# Side-chain swaps in an antibody Fv against a Burkholderia regulator

The target is a helix-turn-helix transcriptional regulator from the Burkholderia cepacia complex.

Target sequence: MRTSVQSPPAKPAPLKLYRIAEVARMLGVCRATVYNLVRDDRLTLVKIGRRASGITAASVEALVTNRSVE

Starting Fv, numbered sequentially along each chain: VH: EVQLVESGGGLVQPGGSLRLSCAASGFTISNYFMHWVRQAPGKGLEWVAYINSGGGRTDYADSVKGRFTISADTSKNTAYLQMNSLRAEDTAVYYCARLAEGLKYLPLGPLAYWGQGTLVTVSS VL: DIQMTQSPSSLSASVGDRVTITCRASQDVLKLLAWYQQKPGKAPKLLIYSADKLQSGVPSRFSGSGSGTDFTLTISSLQPEDFATYYCQQYLITPWTFGQGTKVEIK

Predicted starting complex, target first:
Amino acid sequence: MRTSVQSPPAKPAPLKLYRIAEVARMLGVCRATVYNLVRDDRLTLVKIGRRASGITAASVEALVTNRSVE
Amino acid sequence: EVQLVESGGGLVQPGGSLRLSCAASGFTISNYFMHWVRQAPGKGLEWVAYINSGGGRTDYADSVKGRFTISADTSKNTAYLQMNSLRAEDTAVYYCARLAEGLKYLPLGPLAYWGQGTLVTVSS
Amino acid sequence: DIQMTQSPSSLSASVGDRVTITCRASQDVLKLLAWYQQKPGKAPKLLIYSADKLQSGVPSRFSGSGSGTDFTLTISSLQPEDFATYYCQQYLITPWTFGQGTKVEIK
């Protein structure tokens, strides 16, 4: 058992992903808008295996926190 | 300067109807989601509804779905809350609110601008 | 629905005290958490957004921390104008929900 006075180096958090439909509900938009946000690099889509995809929670948080005015 | 002014509150019997208005100035409501939040006397805050005034997207709290309708008239820069089938538990001060500067086209965000509120009392 | 639970429901404090209010979400809300101040007869005023970002015009004695489910609002040195009710609010998913409030009273 090692002893540590400082916080141990943080383990990389598991990548938290939301399904496209979940993100659409969160943002109050349709699924097409979610895909447009991915295309515009406002959200990050990650493929999980061959037929599954998810939106990273970090990109959802960044979108809401750092939205630009257009 | 951003301003929101609610009006239309009053005393109404259970089962009655009332329409609240939120007159906006200092910005164009079609660029923002507008929100209604209510507070029963002596109680906490409850989100009620939002509208994207430019696109017509809406959502409602379950407690008001089917009874309340949020709408907007962009030519008058005004949002509305039509309240039908009113119940005693709808008694509250109703605030309209807008997201912080720079937050448009999505409903998510903190509510930085609030009106003064208008009181709705539902009582026999 | 995501329930937001504040602690304590009320507290008494003196000018100059450090005050800490906690907010717990029933589900992970990331950092999409706001804090509001409300004085009697007035609308709520936004203090903190994104869990730890200070709204423009808010004194620096206010700070927020946390992510996920556990959040804290801190007033480092309480001032007479800070006696009010404080609310947390998640804005991740509808219905957006508020904590029940924490009343900060003069001792």
């Amino acid at each position: 058992m090692r002893t540590s006075v400082q916080s141990p180096p943080a383990k990389p958090a598991p990548l938290k992903l939301y399904r496209i439909a979940e993100v659409a509900r969160m943002l109050g938009v349709c699924r097409a808008t979610v895909y447009n946000l991915v295309r515009d690099d406002r959200l990050t889509l990650v493929k999980i295996g061959r037929r599954a995809s998810g939106i990273t929670a970090a990109s959802v948080e960044a979108l809401v926190t750092n939205r630009s005015v257009e | 300067e951003v301003q929101l002014v609610e009006s239309g509150g009053g005393l109404v019997q259970p089962g009655g109807s009332l329409r609240l208005s939120c007159a906006a100035s200092g910005f164009t409501i079609s660029n923002y989601f507008m929100h209604w939040v209510r507070q029963a006397p002596g109680k906490g805050l409850e989100w009620v509804a939002y509208i994207n005034s430019g696109g017509g997207r809406t959502d409602y709290a379950d407690s008001v779905k089917g009874r309340f309708t949020i709408s907007a008239d962009t030519s008058k820069n005004t949002a509305y809350l039509q309240m039908n089938s009113l119940r005693a538990e709808d008694t509250a001060v109703y605030y309209c609110a807008r997201l912080a500067e720079g937050l448009k086209y999505l409903p998510l965000g903190p509510l930085a601008y609030w009106g003064q509120g208008t009181l709705v009392t539902v009582s026999s | 629905d995501i329930q937001m639970t504040q602690s304590p429901s009320s507290l008494s404090a003196s000018v100059g005290d450090r005050v800490t209010i906690t907010c717990r979400a029933s589900q992970d809300v990331l950092k999409l958490l706001a804090w509001y101040q409300q004085k009697p007869g007035k609308a709520p005023k936004l203090l903190i957004y994104s869990a730890d970002k200070l709204q423009s015009g808010v004194p620096s004695r206010f700070s927020g921390s946390g992510s996920g489910t556990d959040f804290t609002l801190t007033i480092s040195s309480l001032q007479p104008e800070d006696f009010a009710t404080y609310y947390c609010q998640q804005y991740l998913i509808t219905p957006w929900t508020f904590g029940q409030g924490t009343k900060v009273e003069i001792k």

All structures and binding outcomes here were predicted from modelled complexes, and none was measured.

## CDR-H3, CDR-L1 and CDR-L3

Trial 1 made VH L108->Y in the starting design, the initial running best. This CDR-H3 leucine lay against target M26 and L27, and its backbone hydrogen-bonded to target R67. If I had to sum up the predicted effect, it'd be "much worse". The variant had no reliable docked arrangement, so I can only infer that the larger, stiffer ring did not fit against the two helix residues.

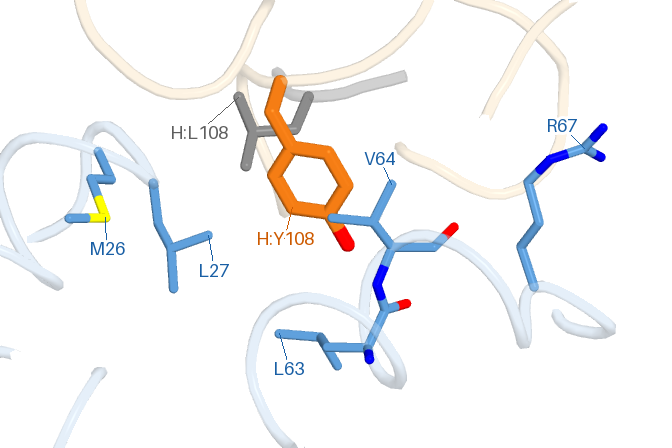
VH L108->Y near target M26, L27, V64 and R67, with the old side chain gray, the new one orange and target residues blue. In every panel, a dashed line is a polar contact in that particular model; the discussion ignores those that don't recur across predictions.

Trial 2 was VL L32->Y, at a CDR-L1 leucine that rested on target V64. With this swap, the binder likely ranked far below the running best in affinity. Again the model could not place it with confidence. Leucine against valine is a compact hydrophobic pairing, and tyrosine may have needed more room than the helix face offered.

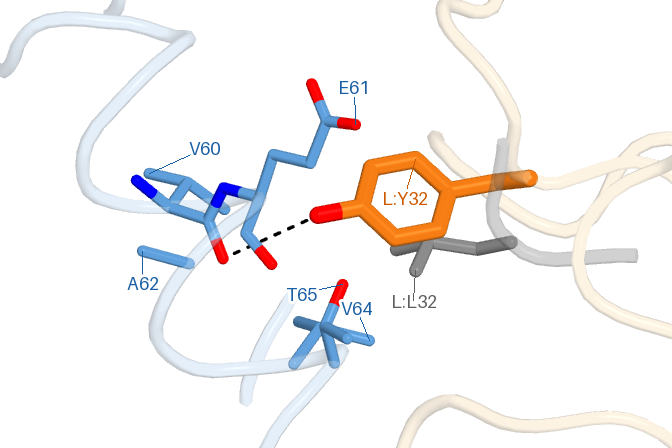
VL L32->Y with target V60, E61, A62, V64 and T65.

Trial 3 tried VL L92->W in CDR-L3, where the leucine contacted target M26. The prediction was that this variant should bind much less tightly than the running best. No trustworthy complex emerged. Tryptophan is hydrophobic too, so its size or flat shape was the likelier problem.

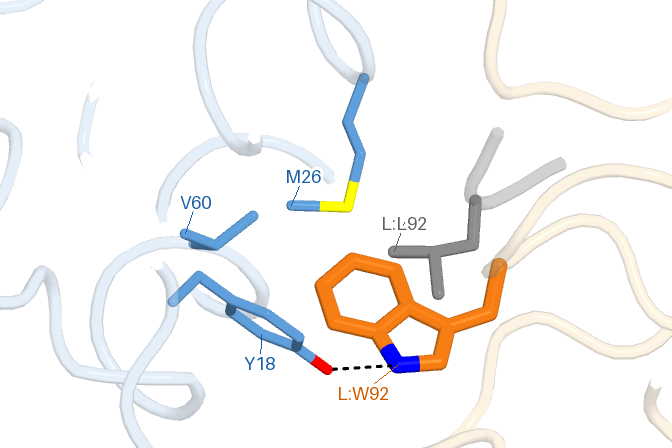
VL L92->W beside target Y18, M26 and V60.

Trial 4 replaced the same M26-facing leucine by VL L92->H. With histidine installed, the Fv was expected to prove a far inferior binder. Its placement was also uncertain. Since both a large ring and a smaller polar one failed, I suspect this spot needed an aliphatic side chain that could settle against the methionine.

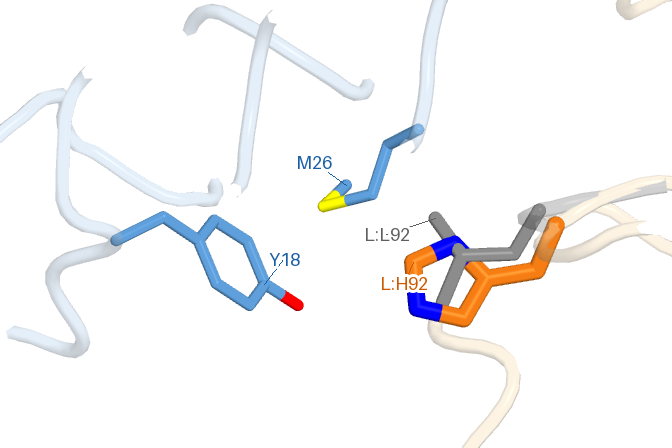
VL L92->H beside target Y18 and M26.

## CDR-H1, CDR-H3 and CDR-L2

Trial 5 combined VH F33->Y + VH G109->N, in CDR-H1 and CDR-H3 respectively. Neither original residue had a consistent contact with the target. Where both swaps were made, predicted affinity climbed, and the pair entered the running best.

The Fv shifted on the target. VH Y33 grazed target L27 and G28, while VH N109 made no lasting contact. Elsewhere, VH E101 formed a salt bridge with target R67, VH Y105 leaned on that same arginine, and VH K104 made a backbone-to-backbone hydrogen bond with target V69. The gain plausibly came from this new grip on the target's C-terminal loop, but neither swap can be credited alone.

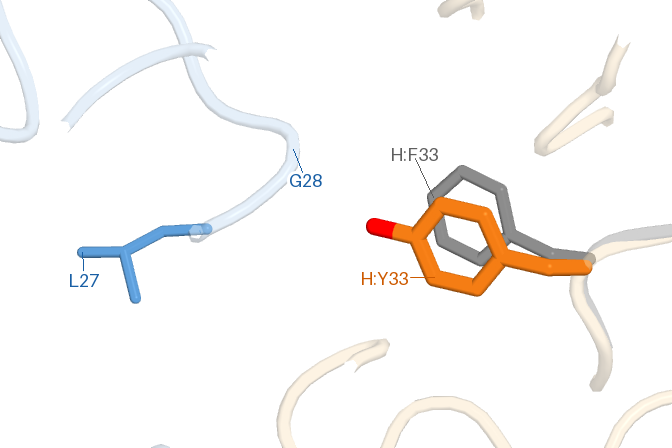
VH F33->Y near target L27 and G28, with the old binder superimposed on the new pose.

Trial 6 was VH L103->I, at a CDR-H3 residue that only brushed target V69. Judged against the running best, the variant's predicted hold was firmer, so the swap was carried forward. Isoleucine brushed V69 just as lightly, and the contacts did not explain the gain. Branching closer to the backbone may have steadied the loop.

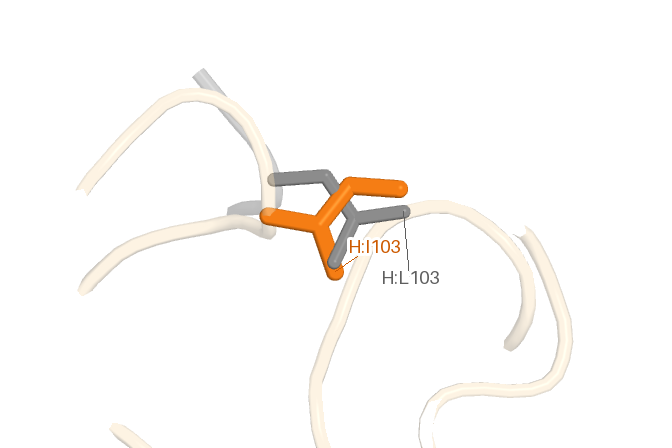
VH L103->I, with no target residue near enough to draw.

Trial 7 made VL S50->T, at a CDR-L2 serine with no persistent target contact. My one-word summary of the prediction would be "worse". Threonine did not engage the target either, so any cost of its extra methyl group was presumably indirect.

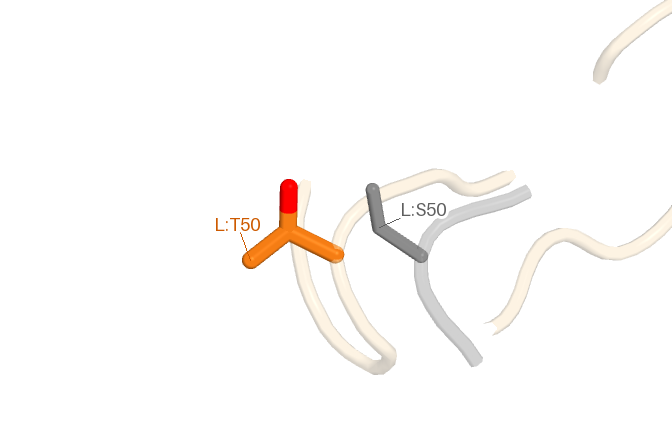
VL S50->T, with no target residue in drawing range.

Trial 8 tried VH N31->S in CDR-H1, another position without a regular partner on the target. With serine there, the binder likely ranked alongside the running best in affinity, and the swap was not kept. Serine also stayed out of the interface, which probably made the two small polar residues interchangeable.

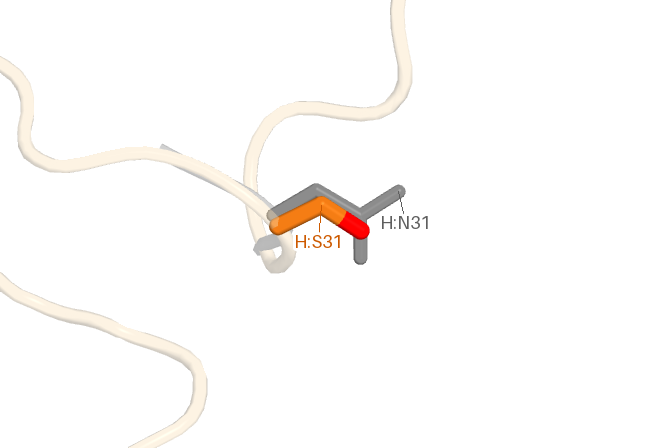
VH N31->S, with no target residue close enough to show.

## The VH side of target M26 to V29

Trial 9 was VH L108->I. In the running best, this leucine now only skimmed target M26, L27 and V64. According to the model, the variant should bind far less tightly.

Isoleucine settled on target V64 and no longer reached M26 or L27. VH R57 also lost its hydrogen bond to the backbone of target V29, and VH L106 came off target R67. The two isomers are equally large and similarly hydrophobic, so I read this as a change of shape that pulled the residue away from M26 and L27 and disturbed other contacts.

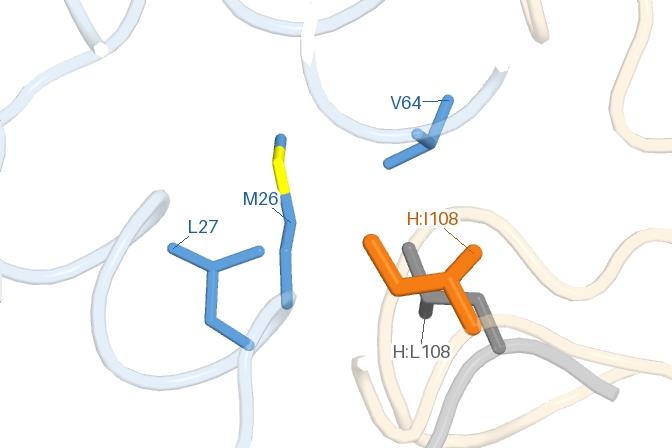
VH L108->I among target M26, L27 and V64.

Trial 10 made VH R57->G in CDR-H2. The arginine hydrogen-bonded to the backbone of target G28 and V29 and lay along V29. With glycine installed, the Fv was predicted to be an inferior binder. Glycine made no stable contact, and new packing between VH L106 and target V64 did not compensate. Arginine's length and hydrogen-bond donors suit an exposed stretch of backbone, and losing that reach was the likely cost.

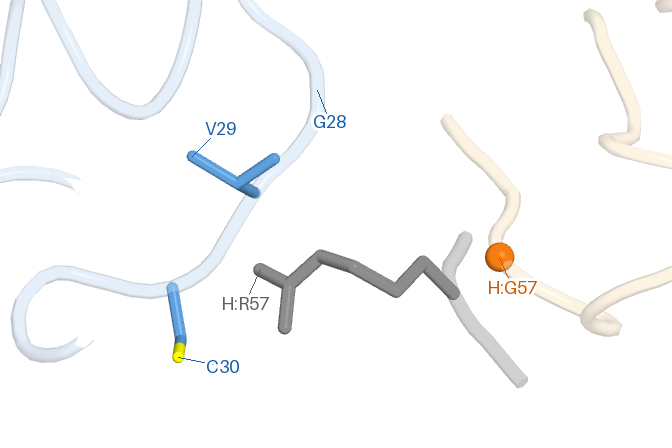
VH R57->G next to target G28, V29 and C30.

Trial 11 tried VH P107->L, at a CDR-H3 proline that sat against target L27. Where this swap was made, computed affinity rose, and the variant became the running best.

Leucine spread across target M26, L27 and G28 and formed a backbone-to-backbone hydrogen bond with L27. Proline lacks a backbone NH, so the swap may have supplied a donor as well as more hydrophobic surface. VH Y33 now pressed on target G28 and hydrogen-bonded to the backbone of L27 and G28. These gains apparently outweighed the loss of the hydrogen bonds from VH R57 to target G28 and V29, and of a backbone bond between VH L106 and target R67.

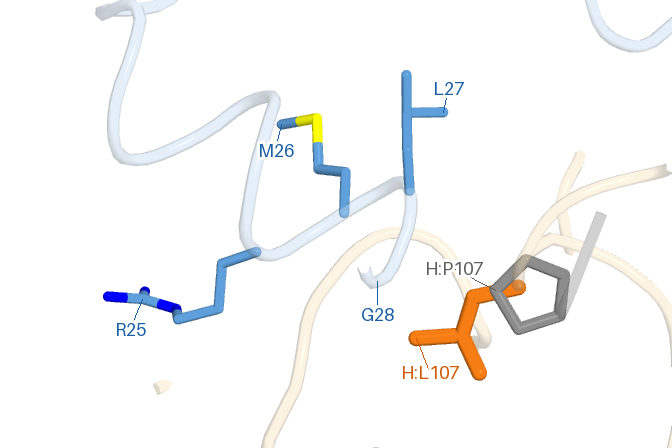
VH P107->L with target R25, M26, L27 and G28.

## Where VL and CDR-H3 meet the target helices

Trial 12 paired VH L108->T + VL I93->V. The leucine covered target M26, L27 and V64, and the CDR-L3 isoleucine covered target E22, R25 and M26. Judged against the running best, the modelled hold was neither firmer nor looser, and the pair was not adopted.

Threonine kept target V64 and hydrogen-bonded to the backbone of M26, while valine kept target R25 and M26 but lost E22. VL D28 gained contact with target K16, and VL K31 met target E61 through packing and a backbone hydrogen bond. New contacts may have offset the smaller hydrophobic surface. Threonine's bond to M26, which isoleucine's side chain could not make in trial 9, might be why this branched residue was tolerated, though the partner swap and different background leave that open.

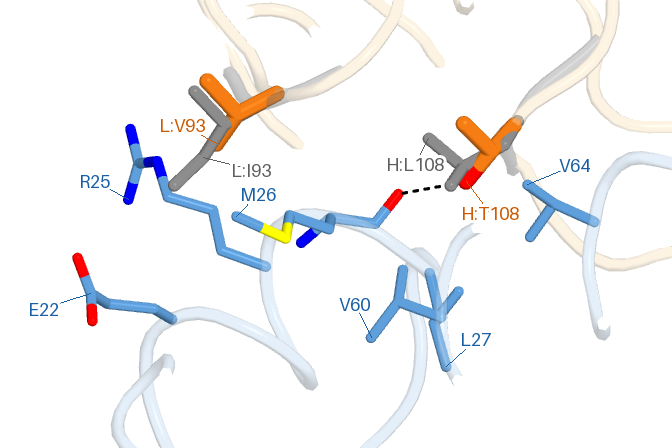
VH L108->T + VL I93->V with target E22, R25, M26, L27, V60 and V64.

Trial 13 was VL T94->Y in CDR-L3, where the threonine made a backbone hydrogen bond to target R25. If I had to sum up this prediction, it'd be "far worse".

Tyrosine lost that bond and made only glancing contact with target R25 and M26. VH L107 lost its hydrogen bond to target L27 and its packing on L27 and G28, picking up target N66 instead. VH L108 gained a backbone bond with target V64, and VH R57 gained contact with target G28. The bulky ring probably dislodged CDR-H3 from its seat, and the replacement contacts were worth less.

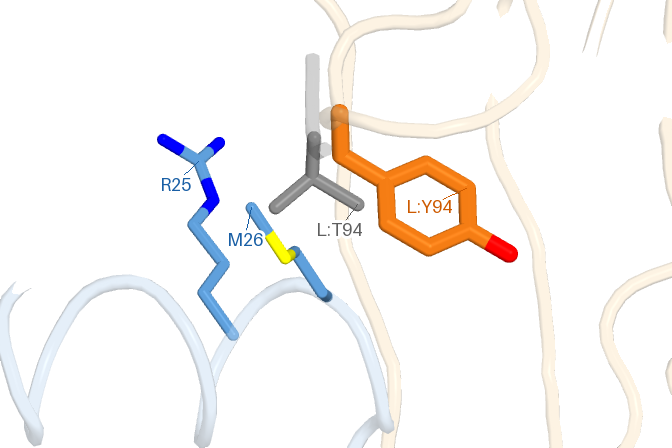
VL T94->Y beside target R25 and M26.

Trial 14 combined VH L106->N + VL L32->R. The VH leucine lay on target L27, and the VL leucine lightly touched target V64. With both swaps, the binder likely ranked far below the running best in affinity.

Asparagine only skimmed target L27, V64 and R67, while arginine formed a salt bridge with target E61. VH Y105 also reached target L37, and VL L30 reached target Y18. Even with a new salt bridge, giving up hydrophobic cover on L27 and V64 seemed a poor trade. Arginine may also have been too large, as I suspected of tyrosine in trial 2, but the two effects could not be separated.

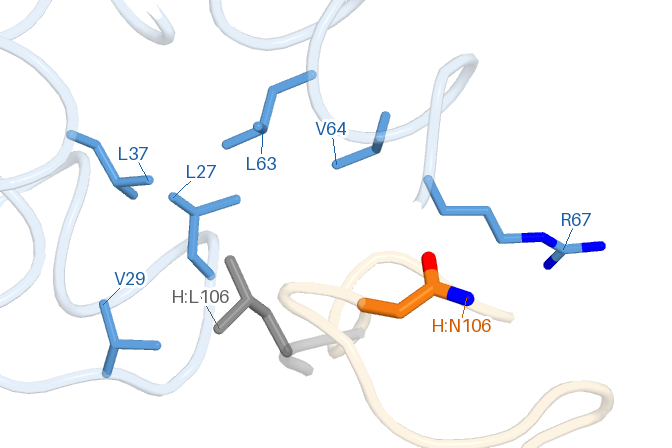
VH L106->N amid target L27, V29, L37, L63, V64 and R67.

Trial 15 made VL L30->F + VL Y49->L. The CDR-L1 leucine rested on target E61, and the framework tyrosine had no sustained target contact. By prediction, this variant should bind less tightly than the running best. Phenylalanine still rested on E61, and VL L49 stayed clear of the target. VH R57 gained target G28, but VH L108 lost target M26. That loss may explain the drop, and either swap could have caused it.

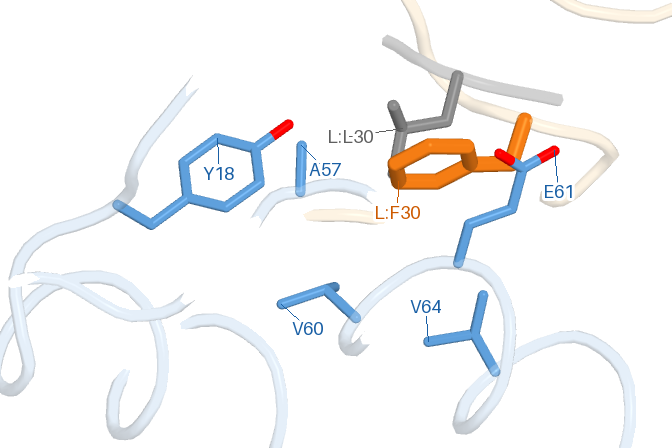
VL L30->F near target Y18, A57, V60, E61 and V64.

Trial 16 tried VH Y105->W, at the CDR-H3 tyrosine lying against target R67. With tryptophan installed, the Fv was expected to prove an equivalent binder, so the running best kept tyrosine. The new ring lay against R67 as well. Aromatic faces pair well with arginine, and either ring appeared sufficient.

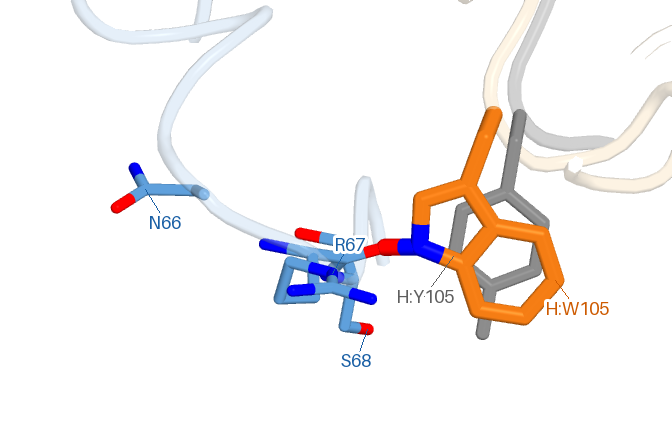
VH Y105->W with target N66, R67 and S68.

Trial 17 was VL I93->P, replacing the isoleucine that spanned target E22, R25 and M26. Where this swap was made, predicted affinity fell sharply. Proline held no consistent contact, and the Fv moved on the target. Valine had preserved most of this packing in trial 12, so proline's constraint on the backbone probably reshaped CDR-L3.

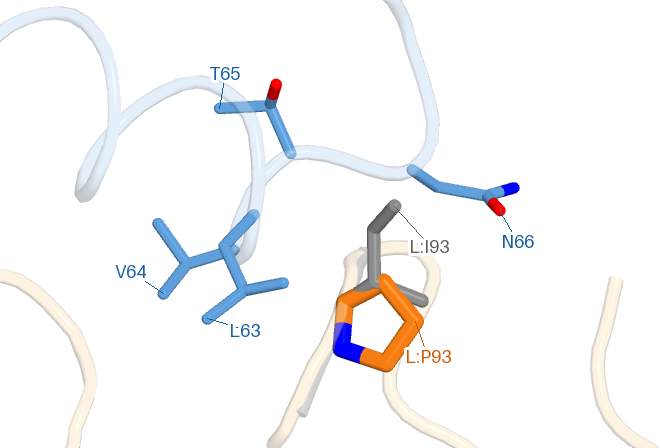
VL I93->P near target L63, V64, T65 and N66, with the old binder superimposed on the new pose.

## The whole interface

The best design overall came from trial 11 and carried VH F33->Y + VH L103->I + VH P107->L + VH G109->N, with VL unchanged. Its interface was modelled with confidence, and it was predicted to bind far better than the start.

Final Fv: VH: EVQLVESGGGLVQPGGSLRLSCAASGFTISNYYMHWVRQAPGKGLEWVAYINSGGGRTDYADSVKGRFTISADTSKNTAYLQMNSLRAEDTAVYYCARLAEGIKYLLLNPLAYWGQGTLVTVSS VL: DIQMTQSPSSLSASVGDRVTITCRASQDVLKLLAWYQQKPGKAPKLLIYSADKLQSGVPSRFSGSGSGTDFTLTISSLQPEDFATYYCQQYLITPWTFGQGTKVEIK

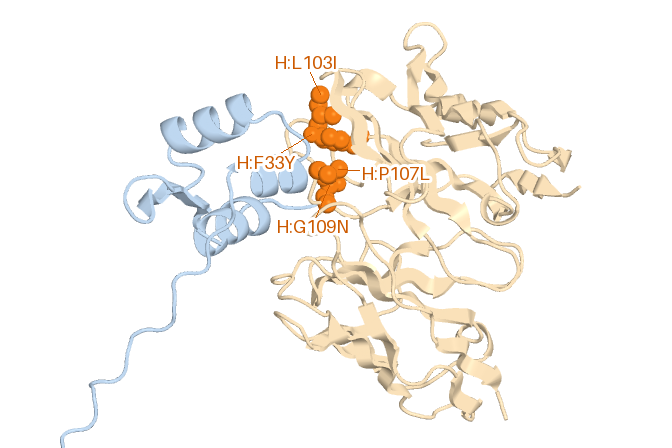
The final complex, with the target pale blue, the binder pale orange and side chains that differ from the start as orange spheres.

The predictions favored aliphatic cover over the hydrophobic patch of target M26, L27 and V64. Leucines at VH 106, 107 and 108 and VL 92 supplied it, with VL I93 extending along the helix to target R25 and E22. They also favored hydrogen bonds where that helix ends: VH L107 and VH Y33 engaged the backbone of target L27, Y33 also bonded to G28, and the small VL T94 made a backbone bond to target R25.

Around that core, the models favored a long side chain such as VH R57 against target V29, and either tyrosine or tryptophan at VH 105 against target R67. Leucine at VL 30 covered target E61, and isoleucine was preferred at VH 103 despite little direct contact.

The swaps to avoid, on these predictions, were rings at VH 108 and VL 32, 92 and 94, isoleucine at VH 108, proline at VH 107 or VL 93, glycine at VH 57 and threonine at VL 50. Making VH 106 and VL 32 polar together was also strongly disfavored, even though it added a salt bridge.